Side-chain edits in a nanobody against a mannose PTS IIB component

The target is the mannose-specific IIB component of a Lactobacillus phosphotransferase system (PTS), or one domain of it. The site spans strand, helix and loop residues and includes the N-terminus, mixing nonpolar surface with charged side chains.

Target sequence: MKILLTSHGHLAQGIASGFEFIAGKSDHIMTLELDERGIGSYRNRLQELLDGETESVLILADLKGGTPYNESFKYYLTHTEKTRVVSGLNLPMLLELVPPII

Starting nanobody (VHH) sequence: QVQLQESGGGLVQAGGSLRLSCAASRSDFIIIIMNWYRQPPGMQRELVATIILGSDTDYADSVKGRFTISRDRARNTVYLQMNSLKPEDTGVYYCNALLLDRPRFKLEDYWGQGTQVTVSS

The two are predicted to dock like this:
């Protein structure tokens, strides 16, 4: 399984950086950020990322009802065996989910 | 194997309270999403409340303000506090969870067996 961190702006990369600092780098973690290029760019990048992934993906969005959440949920509705979406992305959440590498 | 174990159902008078519990039997299974459903007599199962990892909660309109869903991370347990109970709240209450099998790093859906709640007038 993979975990996709997705957010408005740089929050997803910030949380991934904090995780790597505490727990080391993980091949399970991906990021995607909504930026000034807008919704259309985000949707295309999300679709390319998820369509290119062969494993199942747990998507952690920053805010319920925001663009990252809504676009991820739309993808989920047509890929229910592959993806699941939750909101409220934070560092403690990520530390709880990712298994030790040992 | 992991199981969801429900408890706290029973018979109560209208206006009373009950607290339902749903526990994952293994601590290495993480609750990602927990739902409470209910099935009233002769009716279809309906969603009552949801709690998501990160503390987001949502409720059916019919129970909002009366029911509270909460999580005890240490016990790997979710509670449904049901106050101001009405005869219309009568039914079998089911927990449903998306669990992360943390050692295998895999998501799986589970259902509890159901617990009867009966509210007498």
């Amino acid at each position: 399984m993979k975990i996709l961190l997705t957010s408005h702006g740089h929050l997803a990369q910030g949380i991934a950086s904090g995780f790597e600092f505490i727990a080391g780098k993980s091949d399970h973690i991906m990021t995607l950020e909504l930026d000034e290029r807008g919704i259309g760019s985000y949707r295309n990048r999300l679709q390319e990322l998820l369509d290119g992934e062969t494993e199942s993906v747990l998507i952690l969005a920053d805010l319920k009802g925001g663009t990252p959440y809504n676009e991820s949920f739309k993808y989920y509705l047509t890929h229910t065996e592959k993806t699941r979406v939750v909101s409220g992305l934070n560092l403690p959440m990520l530390l709880e989910l990712v298994p030790p590498i040992i | 194997q992991v199981q969801l174990q429900e408890s706290g159902g029973g018979l109560v008078q209208a206006g009373g309270s009950l607290r339902l519990s749903c526990a994952a039997s293994r601590s290495d299974f993480i609750i990602i999403i927990m739902n409470w459903y209910r099935q009233p007599p002769g009716m279809q199962r309906e969603l009552v409340a949801t709690i998501i990892l990160g503390s987001d909660t949502d409720y059916a309109d019919s129970v909002k303000g009366r029911f509270t869903i909460s999580r005890d991370r240490a016990r790997n347990t979710v509670y449904l506090q049901m106050n101001s109970l009405k005869p219309e709240d009568t039914g079998v209450y089911y927990c449903n969870a998306l669990l992360l099998d943390r050692p295998r790093f895999k998501l799986e859906d589970y259902w509890g067996q159901g617990t009867q709640v009966t509210v007498s007038s």

All structures and binding outcomes here are computed rather than measured. Numbering is sequential along each chain and follows no antibody scheme. Target residues are always introduced as such, and all others belong to the binder. Each candidate is made from the current lead, the best design so far, and its edits carry forward only where stated.

1. The edit is F to N at position 105 in CDR3, where the ring rests against target M1, I3, H28, V98 and P99. It makes the nanobody bind worse in the prediction. N105 hydrogen-bonds to the backbone of target M1 but packs against that residue alone, and R102 loses contact with target V98 and P99. A small amide probably cannot fill this largely nonpolar pocket.

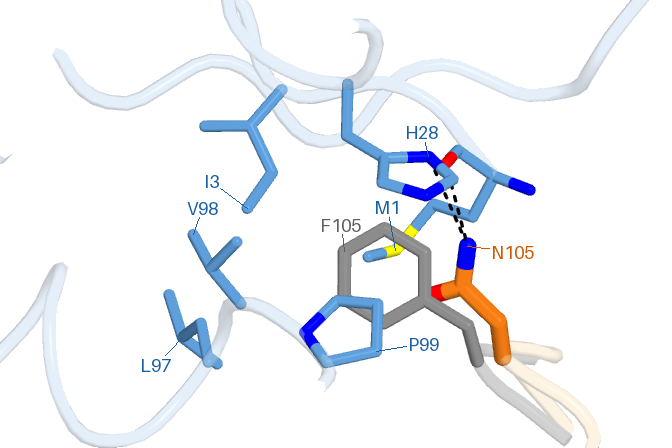
F to N at position 105 near target M1, I3 and H28, with the old side chain gray, the new one orange and target residues blue. The close-ups each come from a single predicted structure, whose polar contacts are dashed; the discussion ignores those that don't recur across predictions.

2. The edits are L to I at position 53 in CDR2, which contacts target M93 and L97, and F to W at position 105, in the pocket by target M1. The pair seems to help predicted binding and is carried forward. I53 adds contact with target E96, while W105 reaches target L97 and hydrogen-bonds to target H28 and the M1 backbone. R102 loses its backbone hydrogen bonds. The larger ring with its NH donor plausibly suits the pocket, although neither edit is isolated.

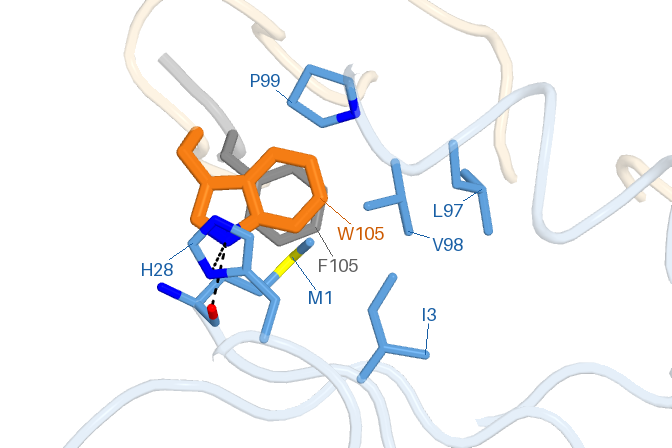
F to W at position 105 among target M1, I3, H28 and L97.

3. The edit is I to E at position 52 in CDR2, which lies against target V86 and S87. Judged against the current lead, it confers improved predicted binding and is kept. E52 retains contact with target V86 and hydrogen-bonds to the target S87 backbone. That bond may outweigh the loss of a salt bridge between binder D58 and target K64.

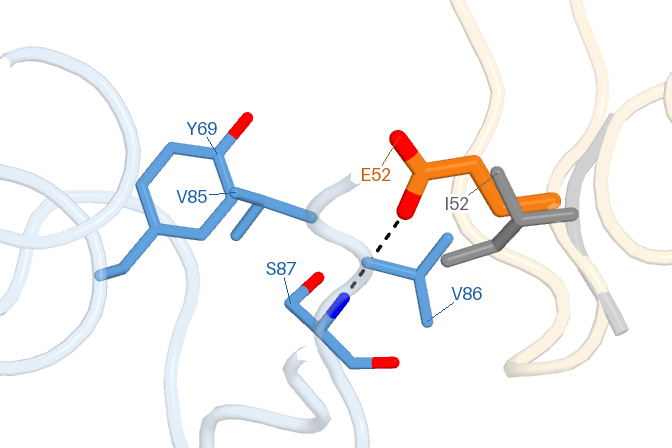
I to E at position 52 beside target V86 and S87.

4. The edits are E to D at position 52, I to L at position 53 and R to S at position 102. The first two positions cover target V86, S87, M93 and L97, and R102 touches target L97 and P99. Together they make predicted binding far worse. D52 keeps its partners, but L53 loses target V86, S102 has no lasting contact, and the salt bridge from framework R71 to target E96 disappears. Several losses probably add up.

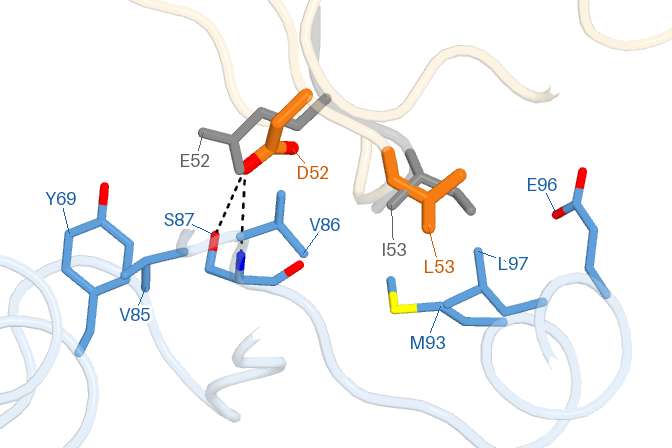
I to L at position 53 and E to D at position 52, near target V86, S87 and M93.

5. The edits are I to M at position 30, E to R at position 52 and D to T at position 109. The old residues respectively touch target E96, bond to target S87 and pair with target R84. The set seems to hurt modelled binding severely. M30 adds target L97, but R52 sits near the positive target K64, and the salt bridges from positions 71 and 109 are lost. Poorer charge matching is a likely cause.

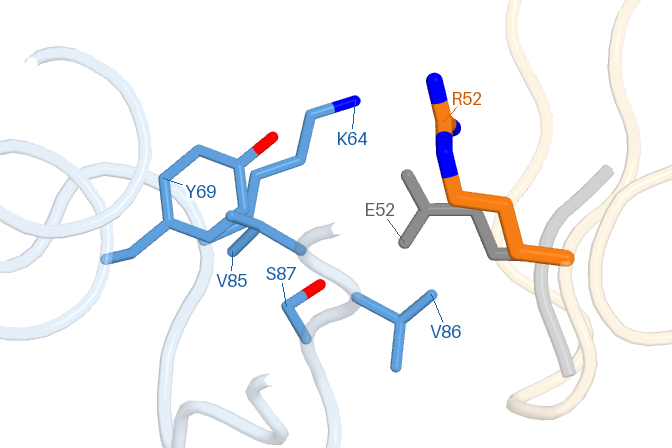
E to R at position 52 near target K64, V86 and S87.

6. The edits are E to W at position 52, W to G at position 105 and L to I at position 107. E52 bonds to target S87, W105 fills the pocket, and L107 touches target M1 and L58. Relative to the current lead, predicted binding is greatly diminished. The nanobody cannot be placed reliably, so its new contacts are unknown. Emptying the pocket is one plausible contributor.

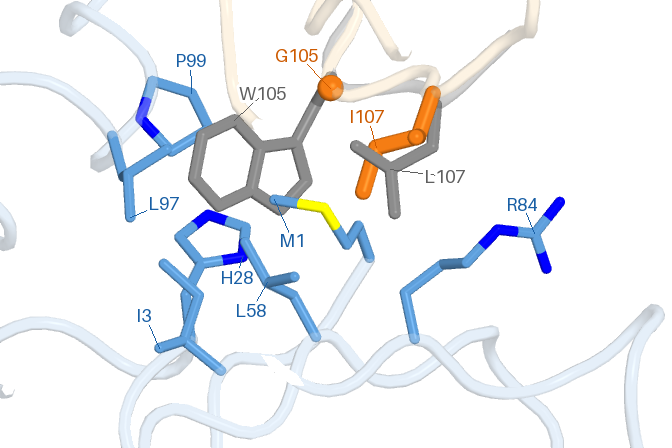
W to G at position 105 and L to I at position 107, with target M1, H28 and L58.

7. The edit is L to W at position 98 in CDR3, which lies against target R84. It makes predicted binding worse. W98 still contacts target R84, but L107 loses target M1 and L58, and R71 loses its salt bridge. The bulky ring may displace other parts of the interface.

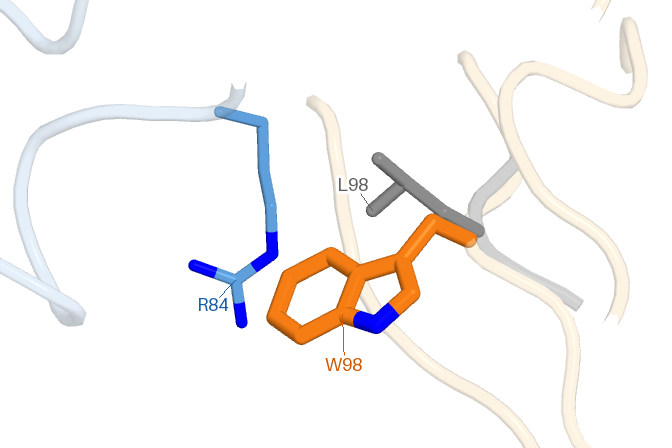
L to W at position 98 beside target R84.

8. The edits are E to R at position 52, G to R at position 54 and D to E at position 56. E52 bonds to target S87, G54 grazes target S87, G88 and M93, and D56 pairs with target K64. The combination appears to hurt predicted binding greatly. R54 gains a salt bridge to target E96, but R52 brings like charge near target K64 and E56 makes no stable contact. Repulsion and lost pairing may outweigh the gain.

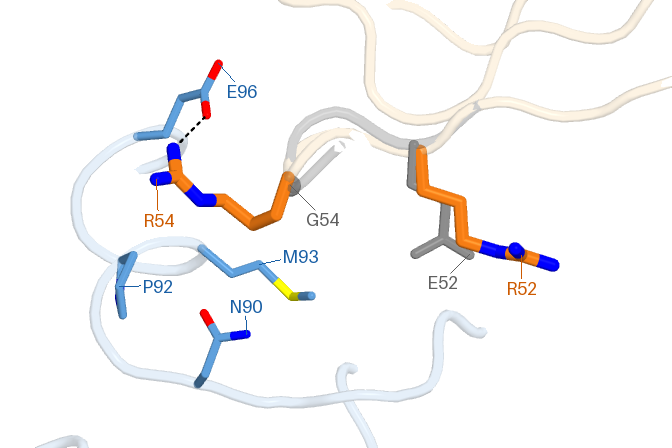
G to R at position 54 and E to R at position 52, with target P92, M93 and E96 and the old binder superposed on the new pose.

9. The edit is I to W at position 32 in CDR1, which contacts target L58. Judged against the current lead, it confers sharply diminished predicted binding. No dependable binding geometry emerges. Since the edit stands alone, the likely inference is that this position lacks room for an indole.

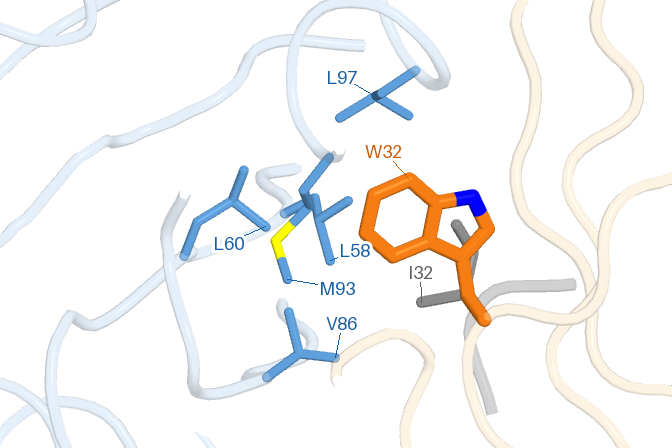
I to W at position 32 with target L58, V86 and L97.

10. The edits are G to F at position 54, D to N at position 56 and L to V at position 100. G54 skims the surface around target G88, D56 pairs with target K64, and L100 touches target M1 and L97. They make modelled binding far worse. F54 lies against target S87, G88 and M93, N56 trades the salt bridge for a hydrogen bond to target S87, and V100 keeps its partners. I53, R71 and R102 all lose interactions, perhaps because bulk at position 54 shifts the binder.

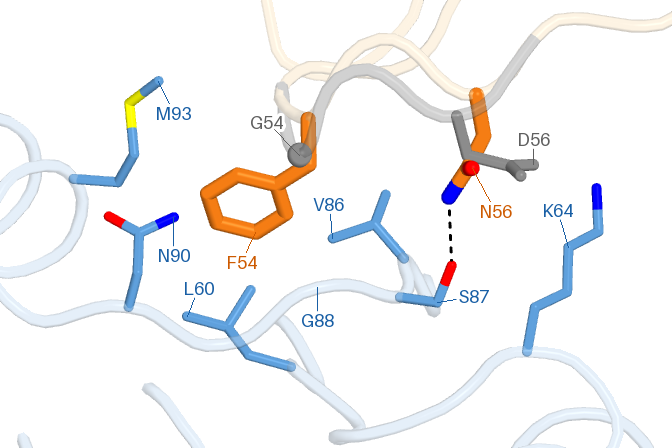
G to F at position 54 and D to N at position 56, near target K64, S87, G88 and M93.

11. The edit is D to S at position 56, where aspartate forms a salt bridge with target K64. It seems binding-neutral in the prediction. S56 only brushes target K64 and S87. The salt bridge apparently contributes little, as is common where water competes for charged groups.

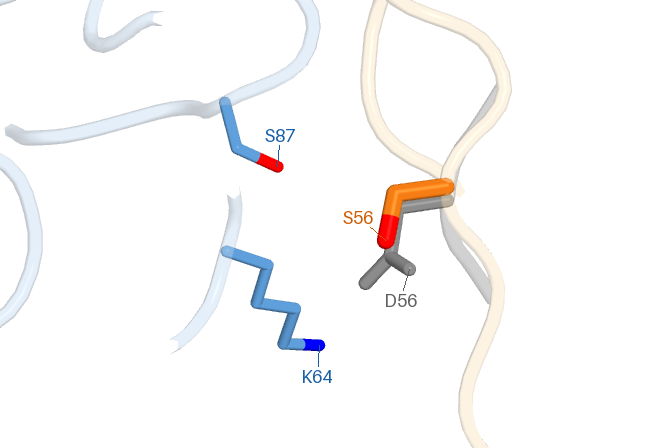
D to S at position 56 beside target K64 and S87.

12. The edits are I to V at position 30, D to Y at position 56 and L to Y at position 107. I30 touches target E96, D56 pairs with target K64, and L107 contacts target M1 and L58. Compared with the current lead, they confer improved predicted binding and are all carried forward. V30 and Y56 rest on the same partners, and E52 takes over the salt bridge to target K64. Y107 extends to target S56, V57 and R84 and hydrogen-bonds to the backbone of target V57, K82 and R84. These bonds offer a plausible explanation, though no edit can be credited alone.

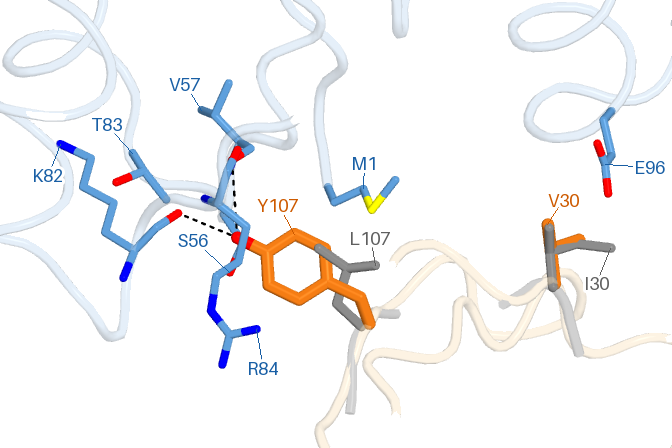
L to Y at position 107 and I to V at position 30, with target V57, K82, R84 and E96.

13. The edits are I to F at position 53, which contacts target M93, E96 and L97, and G to Q at position 54, which skims the target G88 region. They make predicted binding far worse. F53 keeps those partners and Q54 meets target G88 and M93, but target E96 loses its salt bridge to binder R71 and its packing with binder R73. Added CDR2 bulk may hold the framework away.

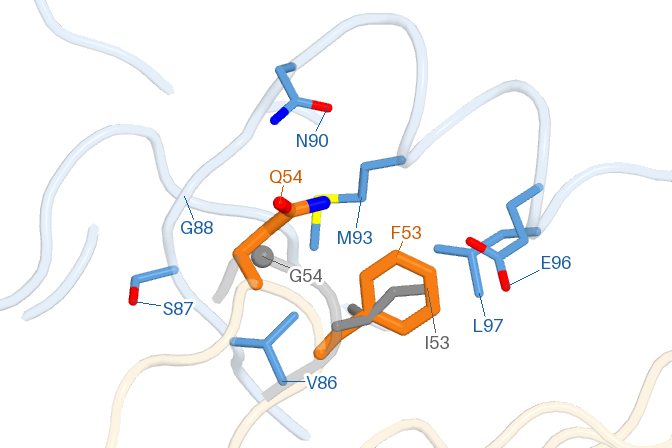
I to F at position 53 and G to Q at position 54, near target G88, M93 and E96.

14. The edit is I to V at position 53, which lies on target M93, E96 and L97. It appears neutral for modelled binding. V53 gives up target E96 but retains target M93 and L97, suggesting that the nonpolar contacts matter more here.

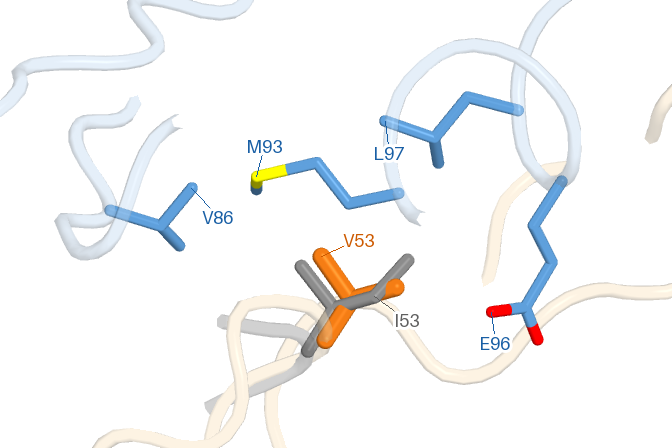
I to V at position 53 beside target M93, E96 and L97.

15. The edits are Y to D at position 56, P to L at position 103 and W to F at position 105. Y56 touches target K64, P103 has no regular partner, and W105 occupies the pocket. Against the current lead, they confer diminished predicted binding. D56 pairs with target K64 in place of binder E52, and L103 stays unengaged. F105 sits in the pocket without the indole's hydrogen bonds, whose absence may account for part of the decline.

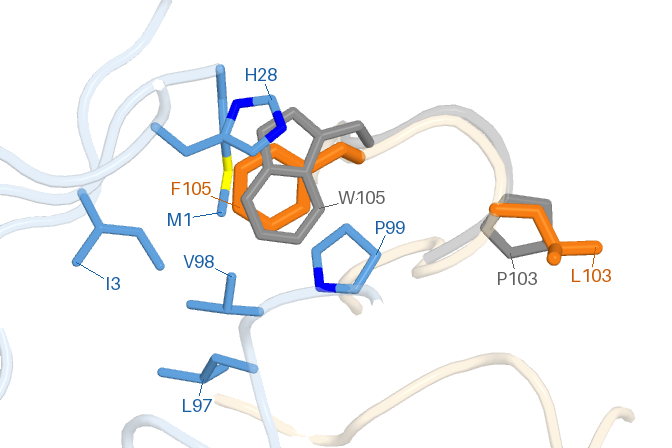
W to F at position 105 and P to L at position 103, with target M1, H28 and P99.

16. The edits are V to E at position 30, next to target E96, and L to E at position 98, next to target R84. They seem to hurt predicted binding severely. The binder's placement is uncertain, so no new contacts can be assigned. Repulsion from target E96 and the cost of burying charge are possible causes.

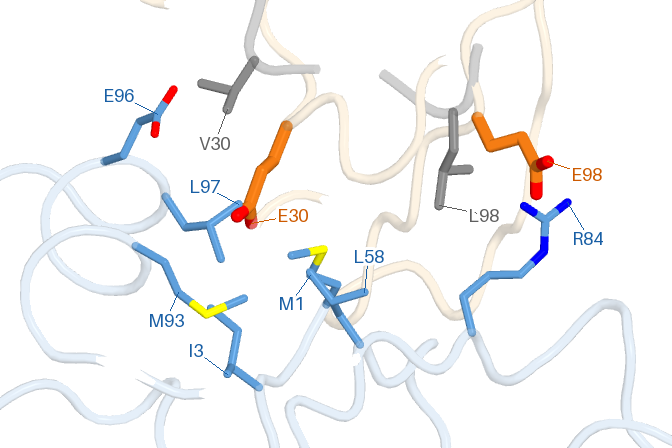
L to E at position 98 and V to E at position 30, near target R84 and E96, with the variant superposed on the earlier design's pose.

17. The edits are I to L at position 32, Y to H at position 56 and R to K at position 102, where the old residues touch target L58, K64 and P99 respectively. They make computed binding worse. L32 adds target L97, H56 stays on target K64, and K102 moves to bond with the target E96 backbone. W105 loses its main-chain hydrogen bond to target M1, but these mixed changes give no clear explanation.

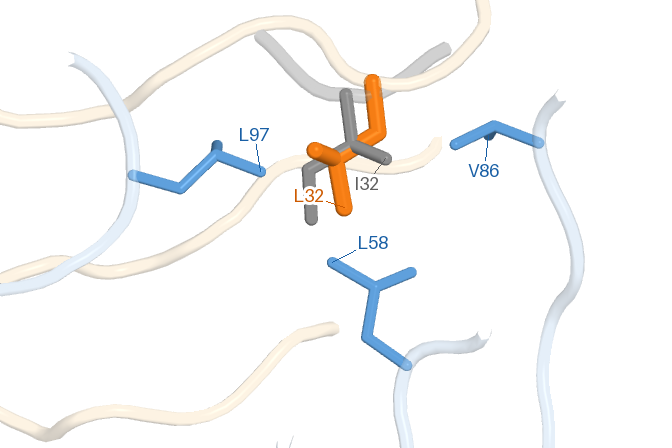
I to L at position 32 near target L58, V86 and L97.

18. The edit is L to M at position 100 in CDR3, which contacts target M1 and L97. It seems to leave predicted binding about the same. M100 keeps both partners while nearby contacts rearrange, probably because a flexible nonpolar chain of similar size serves equally well.

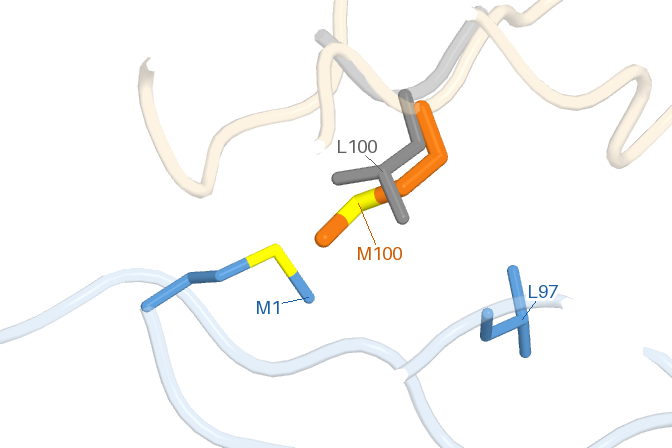
L to M at position 100 beside target M1 and L97.

19. The edits are E to S at position 52, which engages target K64, V86 and S87, and I to E at position 53, which covers target M93, E96 and L97. Judged against the current lead, they confer greatly diminished predicted binding. The modelled complex is too uncertain to interpret. Serine cannot form the salt bridge, and E53 would plausibly be ill suited to nonpolar surface beside target E96.

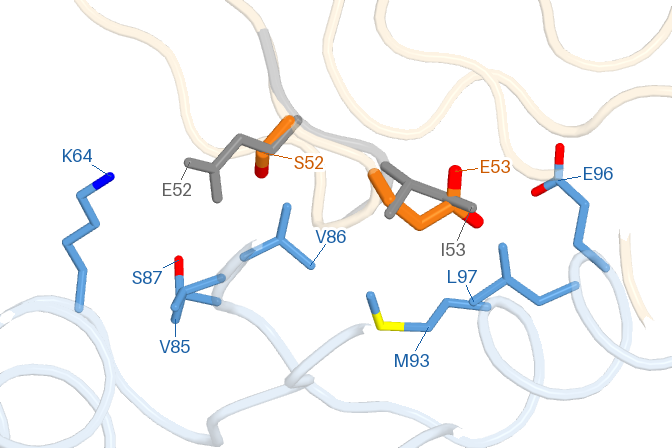
E to S at position 52 and I to E at position 53, near target K64, S87, M93 and E96, with the variant superposed on the earlier design's pose.

Candidate 12 is the best design overall, with a confidently modelled interface and far better predicted binding than the start. It differs from the start by carrying V30, E52, I53, Y56, W105 and Y107.

Final sequence: QVQLQESGGGLVQAGGSLRLSCAASRSDFVIIIMNWYRQPPGMQRELVATIEIGSYTDYADSVKGRFTISRDRARNTVYLQMNSLKPEDTGVYYCNALLLDRPRWKYEDYWGQGTQVTVSS

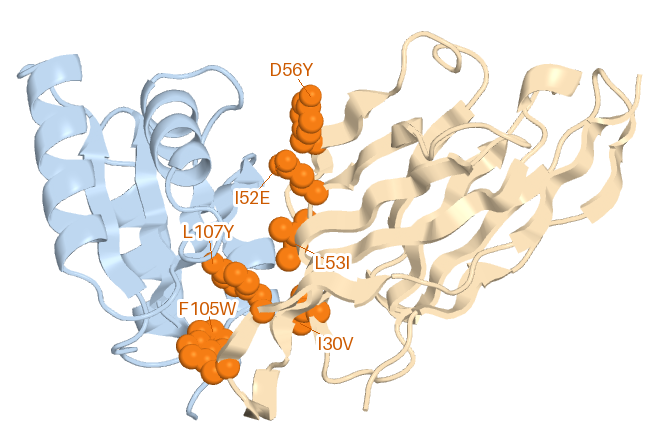
The final complex, with the target pale blue, the binder pale orange and side chains that differ from the start as orange spheres.

In CDR3, the predictions favor aromatics that both pack and hydrogen-bond: W105 in the pocket of target M1, I3 and H28, and Y107 by the backbone of target V57, K82 and R84, although each arrives alongside other edits. In CDR2 they favor E52 facing target K64 and S87, isoleucine or valine at position 53 over target M93 and L97, and glycine at position 54. Position 56 needs no charge. Modest nonpolar side chains at positions 30, 32, 33, 98 and 100 complete the packing, and R102 rests on target P99. Salt bridges link binder R71 and R73 to target E96, and binder D109 to target R84.

The predictions disfavor tryptophan at positions 32 and 98 and a small residue at position 105. Less certainly, since the evidence comes from combined edits, they also disfavor arginine at position 52, bulk at position 54 and glutamate at positions 30, 53 and 98. Every candidate seen to lose the salt bridge from binder R71 to target E96 is predicted to bind worse, so the predictions favor edits that leave it intact.